Side-chain replacements in an antibody Fv modelled against a Pseudomonas antitoxin-domain protein

A helical glutamate, set between hydrophobic and polar neighbours, marked the site examined here. The target was a Pseudomonas protein containing an antitoxin Xre/MbcA/ParS-like toxin-binding domain, and the binder was an antibody Fv. All structures and binding outcomes were computed, and none was measured experimentally.

Target sequence: MAKNANHWEQEAQRTLRVVETMDYATSVFGNRGLAARWMHQPARGLNRRTPIELVLTDRDGCEAVLNYLGRIEYGVYC

Starting Fv: VH: EVKLVESGGGLVKPGGSLKLSCTASGIEYDDVAQSWVRQIPEKRLEWVASIRRGGRIFYPDSVKGRFTISRDNVRNILYLQMSSLRSEDTALYYCARNALLYYWGQGTLVTVSS VL: DIVMTQAAFSNPVTLGTSASISCRSTKSYVDSDGNTDLYWYLQKPGQSPQLLIYQLTNRFSGVPDRFSSSGSGTDFTLRISRVEAEDVGVYYCAQKYNNRPTFGGGTKLEIK

This is the structural model for those sequences.
Amino acid sequence: MAKNANHWEQEAQRTLRVVETMDYATSVFGNRGLAARWMHQPARGLNRRTPIELVLTDRDGCEAVLNYLGRIEYGVYC
Amino acid sequence: EVKLVESGGGLVKPGGSLKLSCTASGIEYDDVAQSWVRQIPEKRLEWVASIRRGGRIFYPDSVKGRFTISRDNVRNILYLQMSSLRSEDTALYYCARNALLYYWGQGTLVTVSS
Amino acid sequence: DIVMTQAAFSNPVTLGTSASISCRSTKSYVDSDGNTDLYWYLQKPGQSPQLLIYQLTNRFSGVPDRFSSSGSGTDFTLRISRVEAEDVGVYYCAQKYNNRPTFGGGTKLEIK
Repeated sequence: MAKNANHWEQEAQRTLRVVETMDYATSVFGNRGLAARWMHQPARGLNRRTPIELVLTDRDGCEAVLNYLGRIEYGVYC
Repeated sequence: EVKLVESGGGLVKPGGSLKLSCTASGIEYDDVAQSWVRQIPEKRLEWVASIRRGGRIFYPDSVKGRFTISRDNVRNILYLQMSSLRSEDTALYYCARNALLYYWGQGTLVTVSS
Repeated sequence: DIVMTQAAFSNPVTLGTSASISCRSTKSYVDSDGNTDLYWYLQKPGQSPQLLIYQLTNRFSGVPDRFSSSGSGTDFTLRISRVEAEDVGVYYCAQKYNNRPTFGGGTKLEIK
């Protein structure tokens, strides 16, 4: 079973999710400070949960945040 | 386990073209930042292309207009189309994955020589 | 673009002692959140680069605490306490500005 060797991989995955989501959010909001603020405040489109909490939970939580950012970006173009 | 494997390198004459591929397996997300970074043997690393989540693309001036990054997120393949190749493009080409450049392949060698 | 400069070689070190690797940028860059997006990578002989440090001071998961990074303005330093044989390789700094990473020339760490 690779879970003990994967304990570091799981921590790495959480870090990579946070950094990837911050990178995308920075592109969407145009400013890293604004993106960081958004990550730490409850969002109506996420049932008033904070993006950072969802990103840290698991893959599906992170995907929900990334998809929400995509909808925000799409709305800017429309 | 995440694994990136580059292919498509080889010998090409100046002015020629070559298309590199990078196949990813074991990845958590398909649409993340993906990059090509090259290394002149025993010398520095040089970033040459990135595509971010959502599709935005970036190049340094040294390759802009000559190299094109693209991807197939269904097959998890990243591409680098290189054209108008010059001797200074000779390098080991790595693909790297996510915004931190955390995952790297082992590289594919491109040699541009007469 | 930001040019990152490193000496090609560190002074050779004795196992168990400390080493420092310097990196200098041509331009000071601080992100809108007040941080410098500086990275350190190690490339061991025959291997691809591996990430050690991101965002100036953060050790990536699994990196031993004997690695630390500091700096301000244009001057940055990676410190390695209690150097081990497995630390041999070339250390690269990199800085990302406007989505464009640039790497230093690399500093080879040698053991006496």

Numbering runs sequentially along each chain. Binder residues carry HC (heavy chain) or LC (light chain), and all others belong to the target. In the starting model, the HC loops met the glutamate, E20, and its neighbours, while LC CDR-L2 lay against A12, T15 and L16 and CDR-L1 faced R32. Each variant was made from, and compared with, the current lead, initially the starting Fv.

The first replacement, HC D31N, removed the charge from a CDR-H1 residue with no persistent target contact. Predicted binding was essentially unchanged, and the lead stood. The asparagine also stayed clear of the target, which probably explained the indifference.

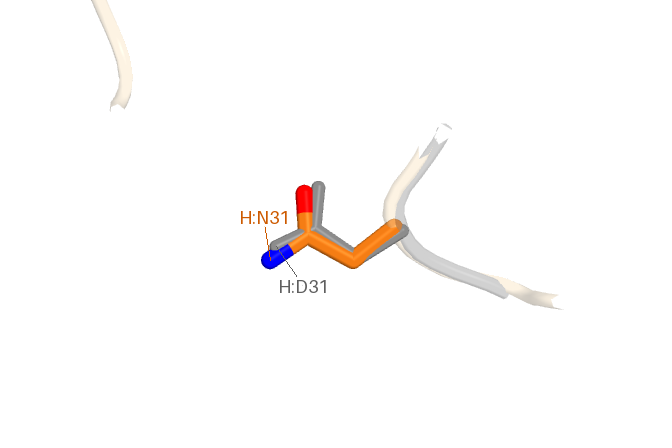
HC D31N, with the old side chain in gray and the new in orange; target residues, blue in the close-ups, were too distant to be drawn here. Throughout, dashed lines are the polar contacts of just the one model drawn; the discussion ignores those that don't recur across predictions.

One variant combined HC L100N, at a CDR-H3 leucine resting on V19, with LC D33E, at a CDR-L1 aspartate beside R32. Predicted binding was sharply reduced, and neither was kept. The complex could not be modelled reliably. Placing a polar amide against V19 may have been costly, but the two effects could not be separated.

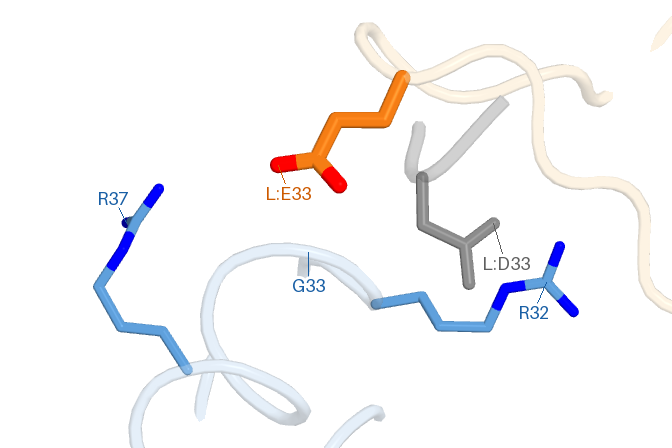
LC D33E with target R32, G33 and R37.

HC A33V enlarged a CDR-H1 alanine that hydrogen-bonded to E20 through its backbone. It was predicted to strengthen binding and became the current lead. The bond persisted, and neighbouring HC V32 gained a backbone bond to E20 and contact with Y24, although HC D31 approached the like-charged E20 and HC Y29 lost its bond to R59. The branched side chain may have settled the loop around the glutamate.

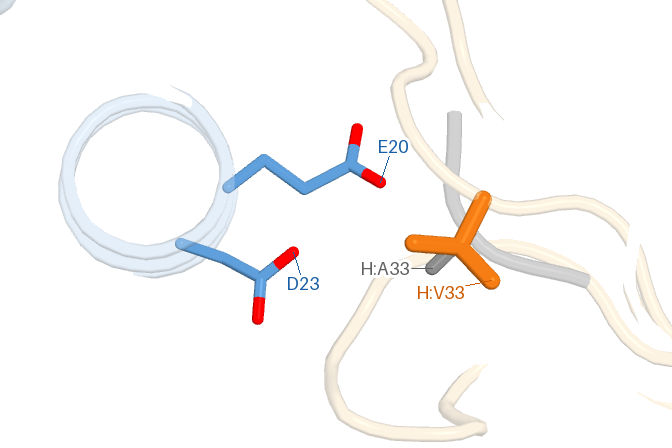
HC A33V with target E20 and D23.

In the framework, LC Y54V replaced a tyrosine lying against T15 and V19. A large reduction in predicted binding ruled it out. Valine made no lasting target contact, and E20 lost its bond to HC V33 and its contact with HC A99. The ring's reach probably helped seat both chains on the helix.

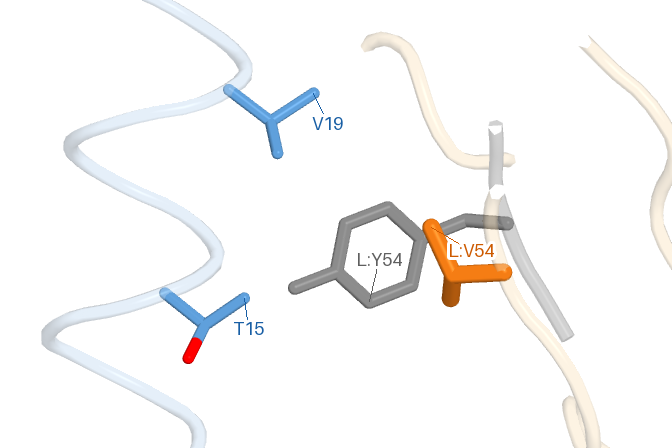
LC Y54V with target T15 and V19.

HC Y29M exchanged a CDR-H1 tyrosine that only grazed E63 in the current lead. Predicted binding stayed about the same, so tyrosine remained. Methionine lay against R17, R59 and C62 without evident benefit, suggesting that this position accepted either large side chain.

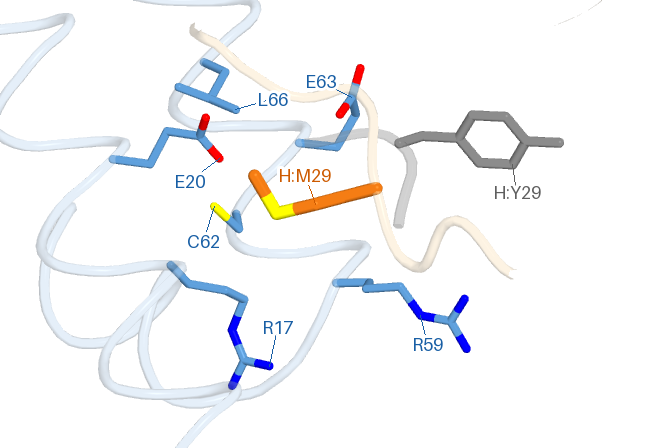
HC Y29M with target R17, E20, R59, C62, E63 and L66.

LC D33G removed the aspartate side chain that rested against R32. This left predicted binding effectively unchanged, and the lead was retained. Glycine scarcely reached R32, so the aspartate's contact apparently contributed little despite the complementary charges.

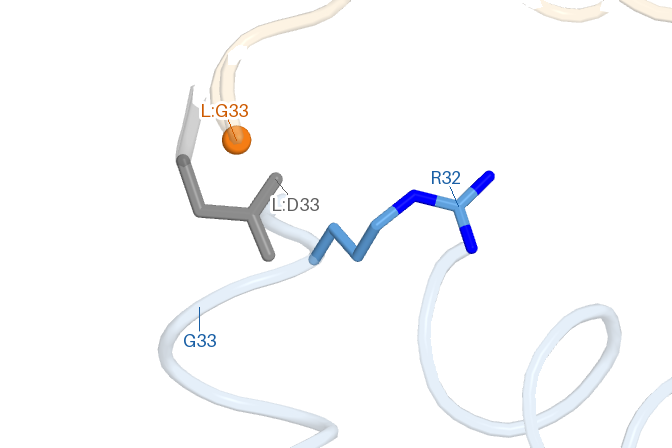
LC D33G with target R32 and G33.

In CDR-H3, HC A99R replaced an alanine that touched E20 and D23 and bonded to E20 through its backbone. The variant was predicted to weaken binding and was dropped. Arginine formed a salt bridge with D23, but the position's E20 contacts disappeared, as did the bridge from LC K96 to D23. It seemed to trade one ion pair for another while disturbing a close fit.

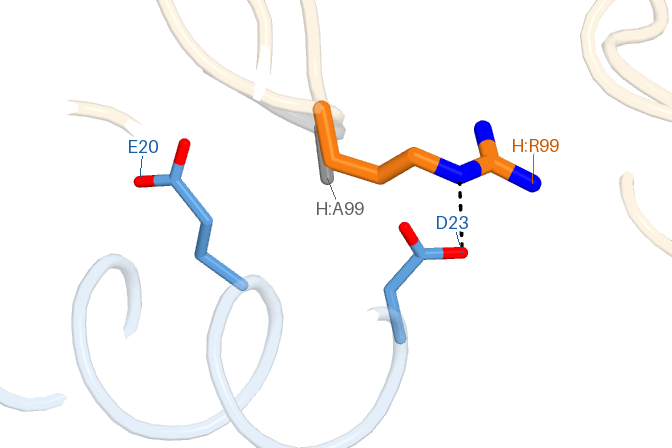
HC A99R with target E20 and D23.

HC Y102P substituted proline for a CDR-H3 tyrosine in contact with L16. Predicted binding was greatly reduced, and the lead stood. Proline still touched L16, but HC R52 shifted from D23 to Y24 and E73, and HC E28 left R59. Losing the aromatic ring or constraining the backbone may have altered how the Fv sat.

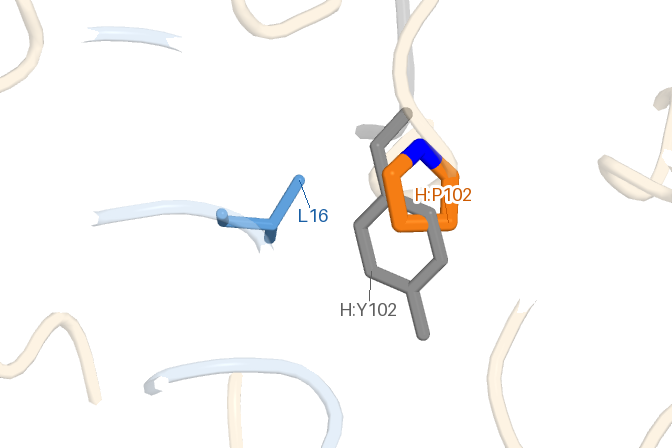
HC Y102P with target L16.

LC F60Q and LC S61F were tested together in CDR-L2. The phenylalanine had covered A12, T15 and L16, while the serine touched E11 and A12 and bonded to the A12 backbone. The pair was predicted to weaken binding severely and was discarded. Glutamine merely brushed L16, and the new phenylalanine met W8 and A12 without the hydrogen bond; the LC K96 bridge to D23 also broke. Lost hydrophobic cover and added bulk were both plausible causes.

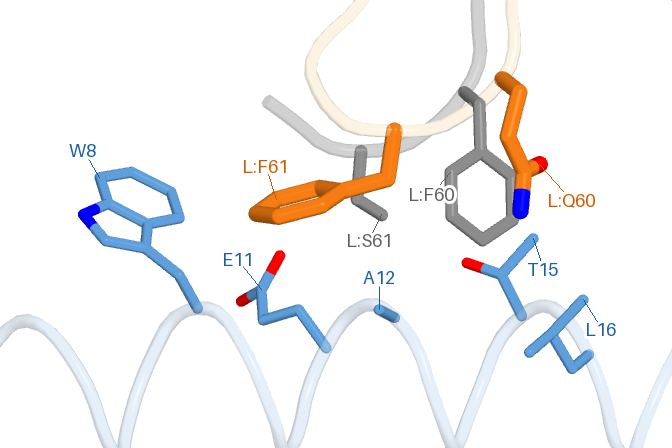
LC F60Q and LC S61F with target W8, E11, A12, T15 and L16.

Another variant paired HC Y102M, at the tyrosine on L16, with LC Q55Y, at a CDR-L2 glutamine in marginal contact with V19 and R32. Here predicted binding was much reduced, and neither was adopted. Methionine retained L16, while the new tyrosine lay against V19 and R32 and hydrogen-bonded to the latter. These contacts did not explain the loss, although both variants lacking HC Y102 had fared poorly.

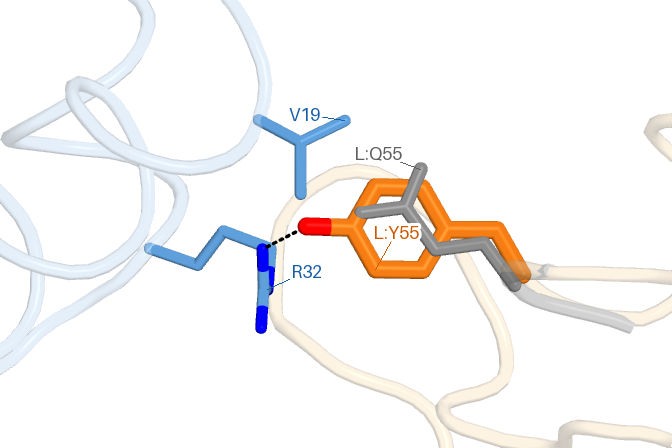
LC Q55Y with target V19 and R32.

LC S61R changed only the serine adjoining E11 and A12. Predicted binding was reduced, so serine stayed. Arginine kept both neighbours, added W8 and bonded to the W8 backbone instead of that of A12, but formed no salt bridge with E11. This spot probably suited a small side chain.

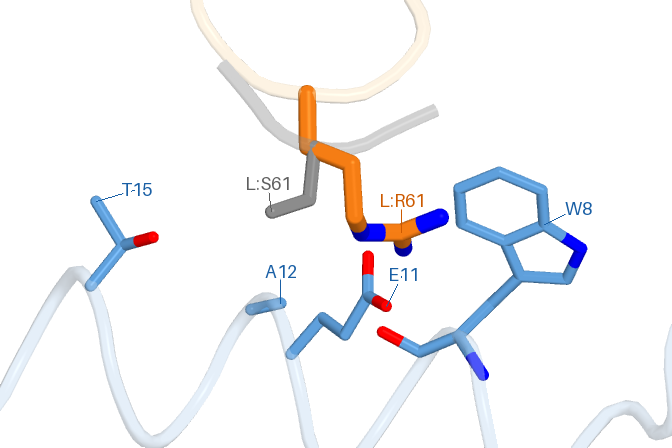
LC S61R with target W8, E11, A12 and T15.

In CDR-L1, LC N35Y replaced an asparagine at the fringe of R32. With predicted binding improved, this variant became the current lead. Tyrosine settled against R32, while LC D33 lost contact with that arginine and HC A99 no longer pressed against E20. Aromatic rings associate favourably with guanidinium groups, which may have accounted for the gain.

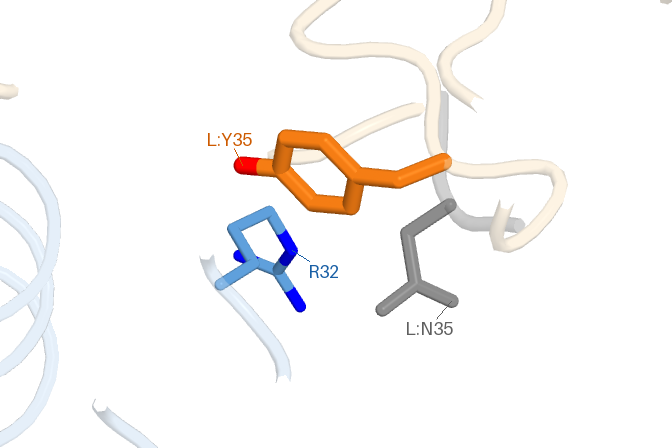
LC N35Y with target R32.

HC D31N then returned alongside HC R53S. The aspartate now lay near the like-charged E20, while the CDR-H2 arginine touched Y24 and L66, formed a salt bridge with E63 and hydrogen-bonded to N67. The combination was predicted to strengthen binding, and both were carried forward. Asparagine met L66, serine kept only Y24, and HC R52 gained Y24, S27 and a salt bridge with E73. CDR-H1 gave up contacts with R17 and the HC V32 bond to E20. Relieved repulsion and room for CDR-H2 to resettle could both have contributed; HC D31N alone had been neutral, but in a different background.

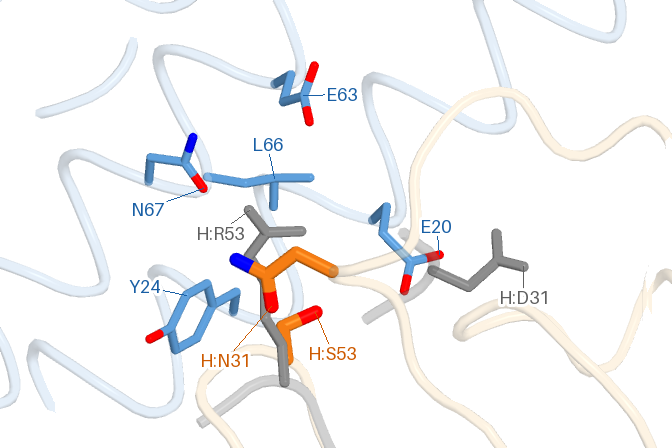
HC D31N and HC R53S with target E20, Y24, E63, L66 and N67.

LC D31S altered a CDR-L1 aspartate that only skimmed R32. No appreciable change in predicted binding followed, and the lead was kept. Serine made no regular target contact, suggesting that this charge, too, was dispensable.

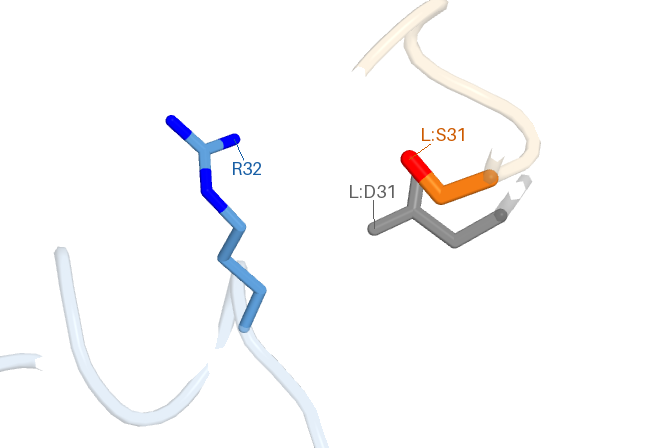
LC D31S with target R32.

LC F60L, at the ring spanning A12, T15 and L16, was combined with LC N99G, at a CDR-L3 asparagine hydrogen-bonded to S27. Together they reduced predicted binding and were set aside. Leucine reached only A12, glycine had no stable contact, and HC R52 lost S27 and E73. Either the smaller hydrophobic cover or the missing bond could have been responsible.

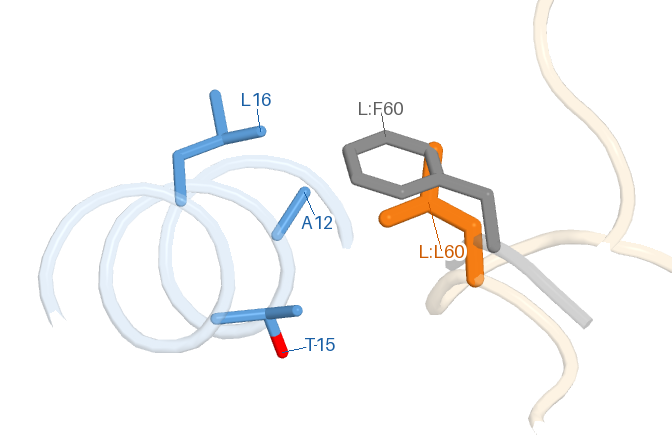
LC F60L with target A12, T15 and L16.

LC Y35L exchanged the tyrosine on R32 for an aliphatic residue. This was predicted to weaken binding, and tyrosine was retained. Leucine did not hold R32, and HC R52 moved from Y24, S27 and E73 back to D23. Since asparagine had also been inferior, the aromatic ring probably mattered more than hydrophobicity alone.

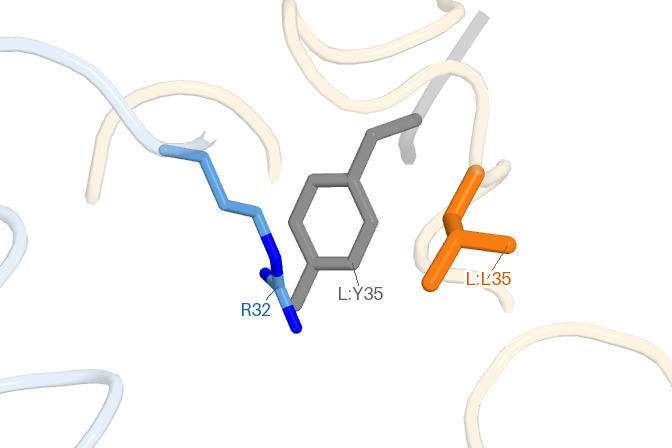
LC Y35L with target R32.

The best design overall carried HC D31N, HC A33V, HC R53S and LC N35Y. Its interface was modelled confidently, and its predicted binding was greatly improved over the start.

Final Fv: VH: EVKLVESGGGLVKPGGSLKLSCTASGIEYDNVVQSWVRQIPEKRLEWVASIRSGGRIFYPDSVKGRFTISRDNVRNILYLQMSSLRSEDTALYYCARNALLYYWGQGTLVTVSS VL: DIVMTQAAFSNPVTLGTSASISCRSTKSYVDSDGYTDLYWYLQKPGQSPQLLIYQLTNRFSGVPDRFSSSGSGTDFTLRISRVEAEDVGVYYCAQKYNNRPTFGGGTKLEIK

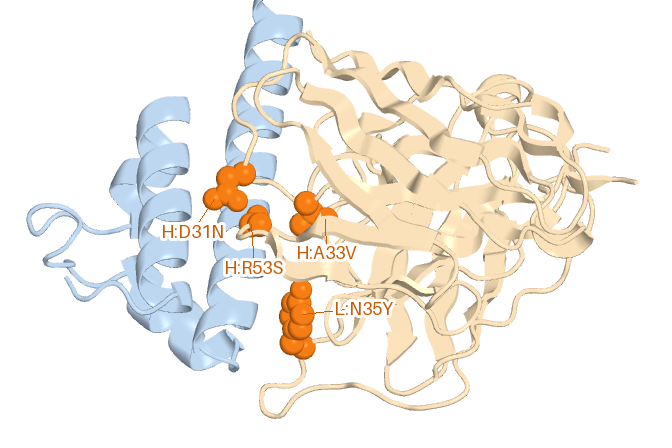
The final complex, with the target in pale blue, the binder in pale orange and side chains differing from the start as orange spheres.

The predictions favoured a binder that held E20 through backbone hydrogen bonds, with valine at HC 33 and a small residue at HC 99. They favoured aromatic cover of A12, T15, L16 and V19, most clearly by LC Y54 and probably by LC F60 and HC Y102, with HC L100 alongside and a small polar residue at LC 61. R32 was best met by tyrosine at LC 35, whereas the acids at LC 31 and LC 33 were individually dispensable. Neutral residues at HC 31 and HC 53 were favoured as a pair, with HC R52 reaching E73, LC K96 pairing with D23 and LC N99 bonding to S27. The changes to avoid were shrinking the aromatic residues over the helix, placing proline at HC 102, and introducing arginine at HC 99 or LC 61, even with an acidic target residue nearby.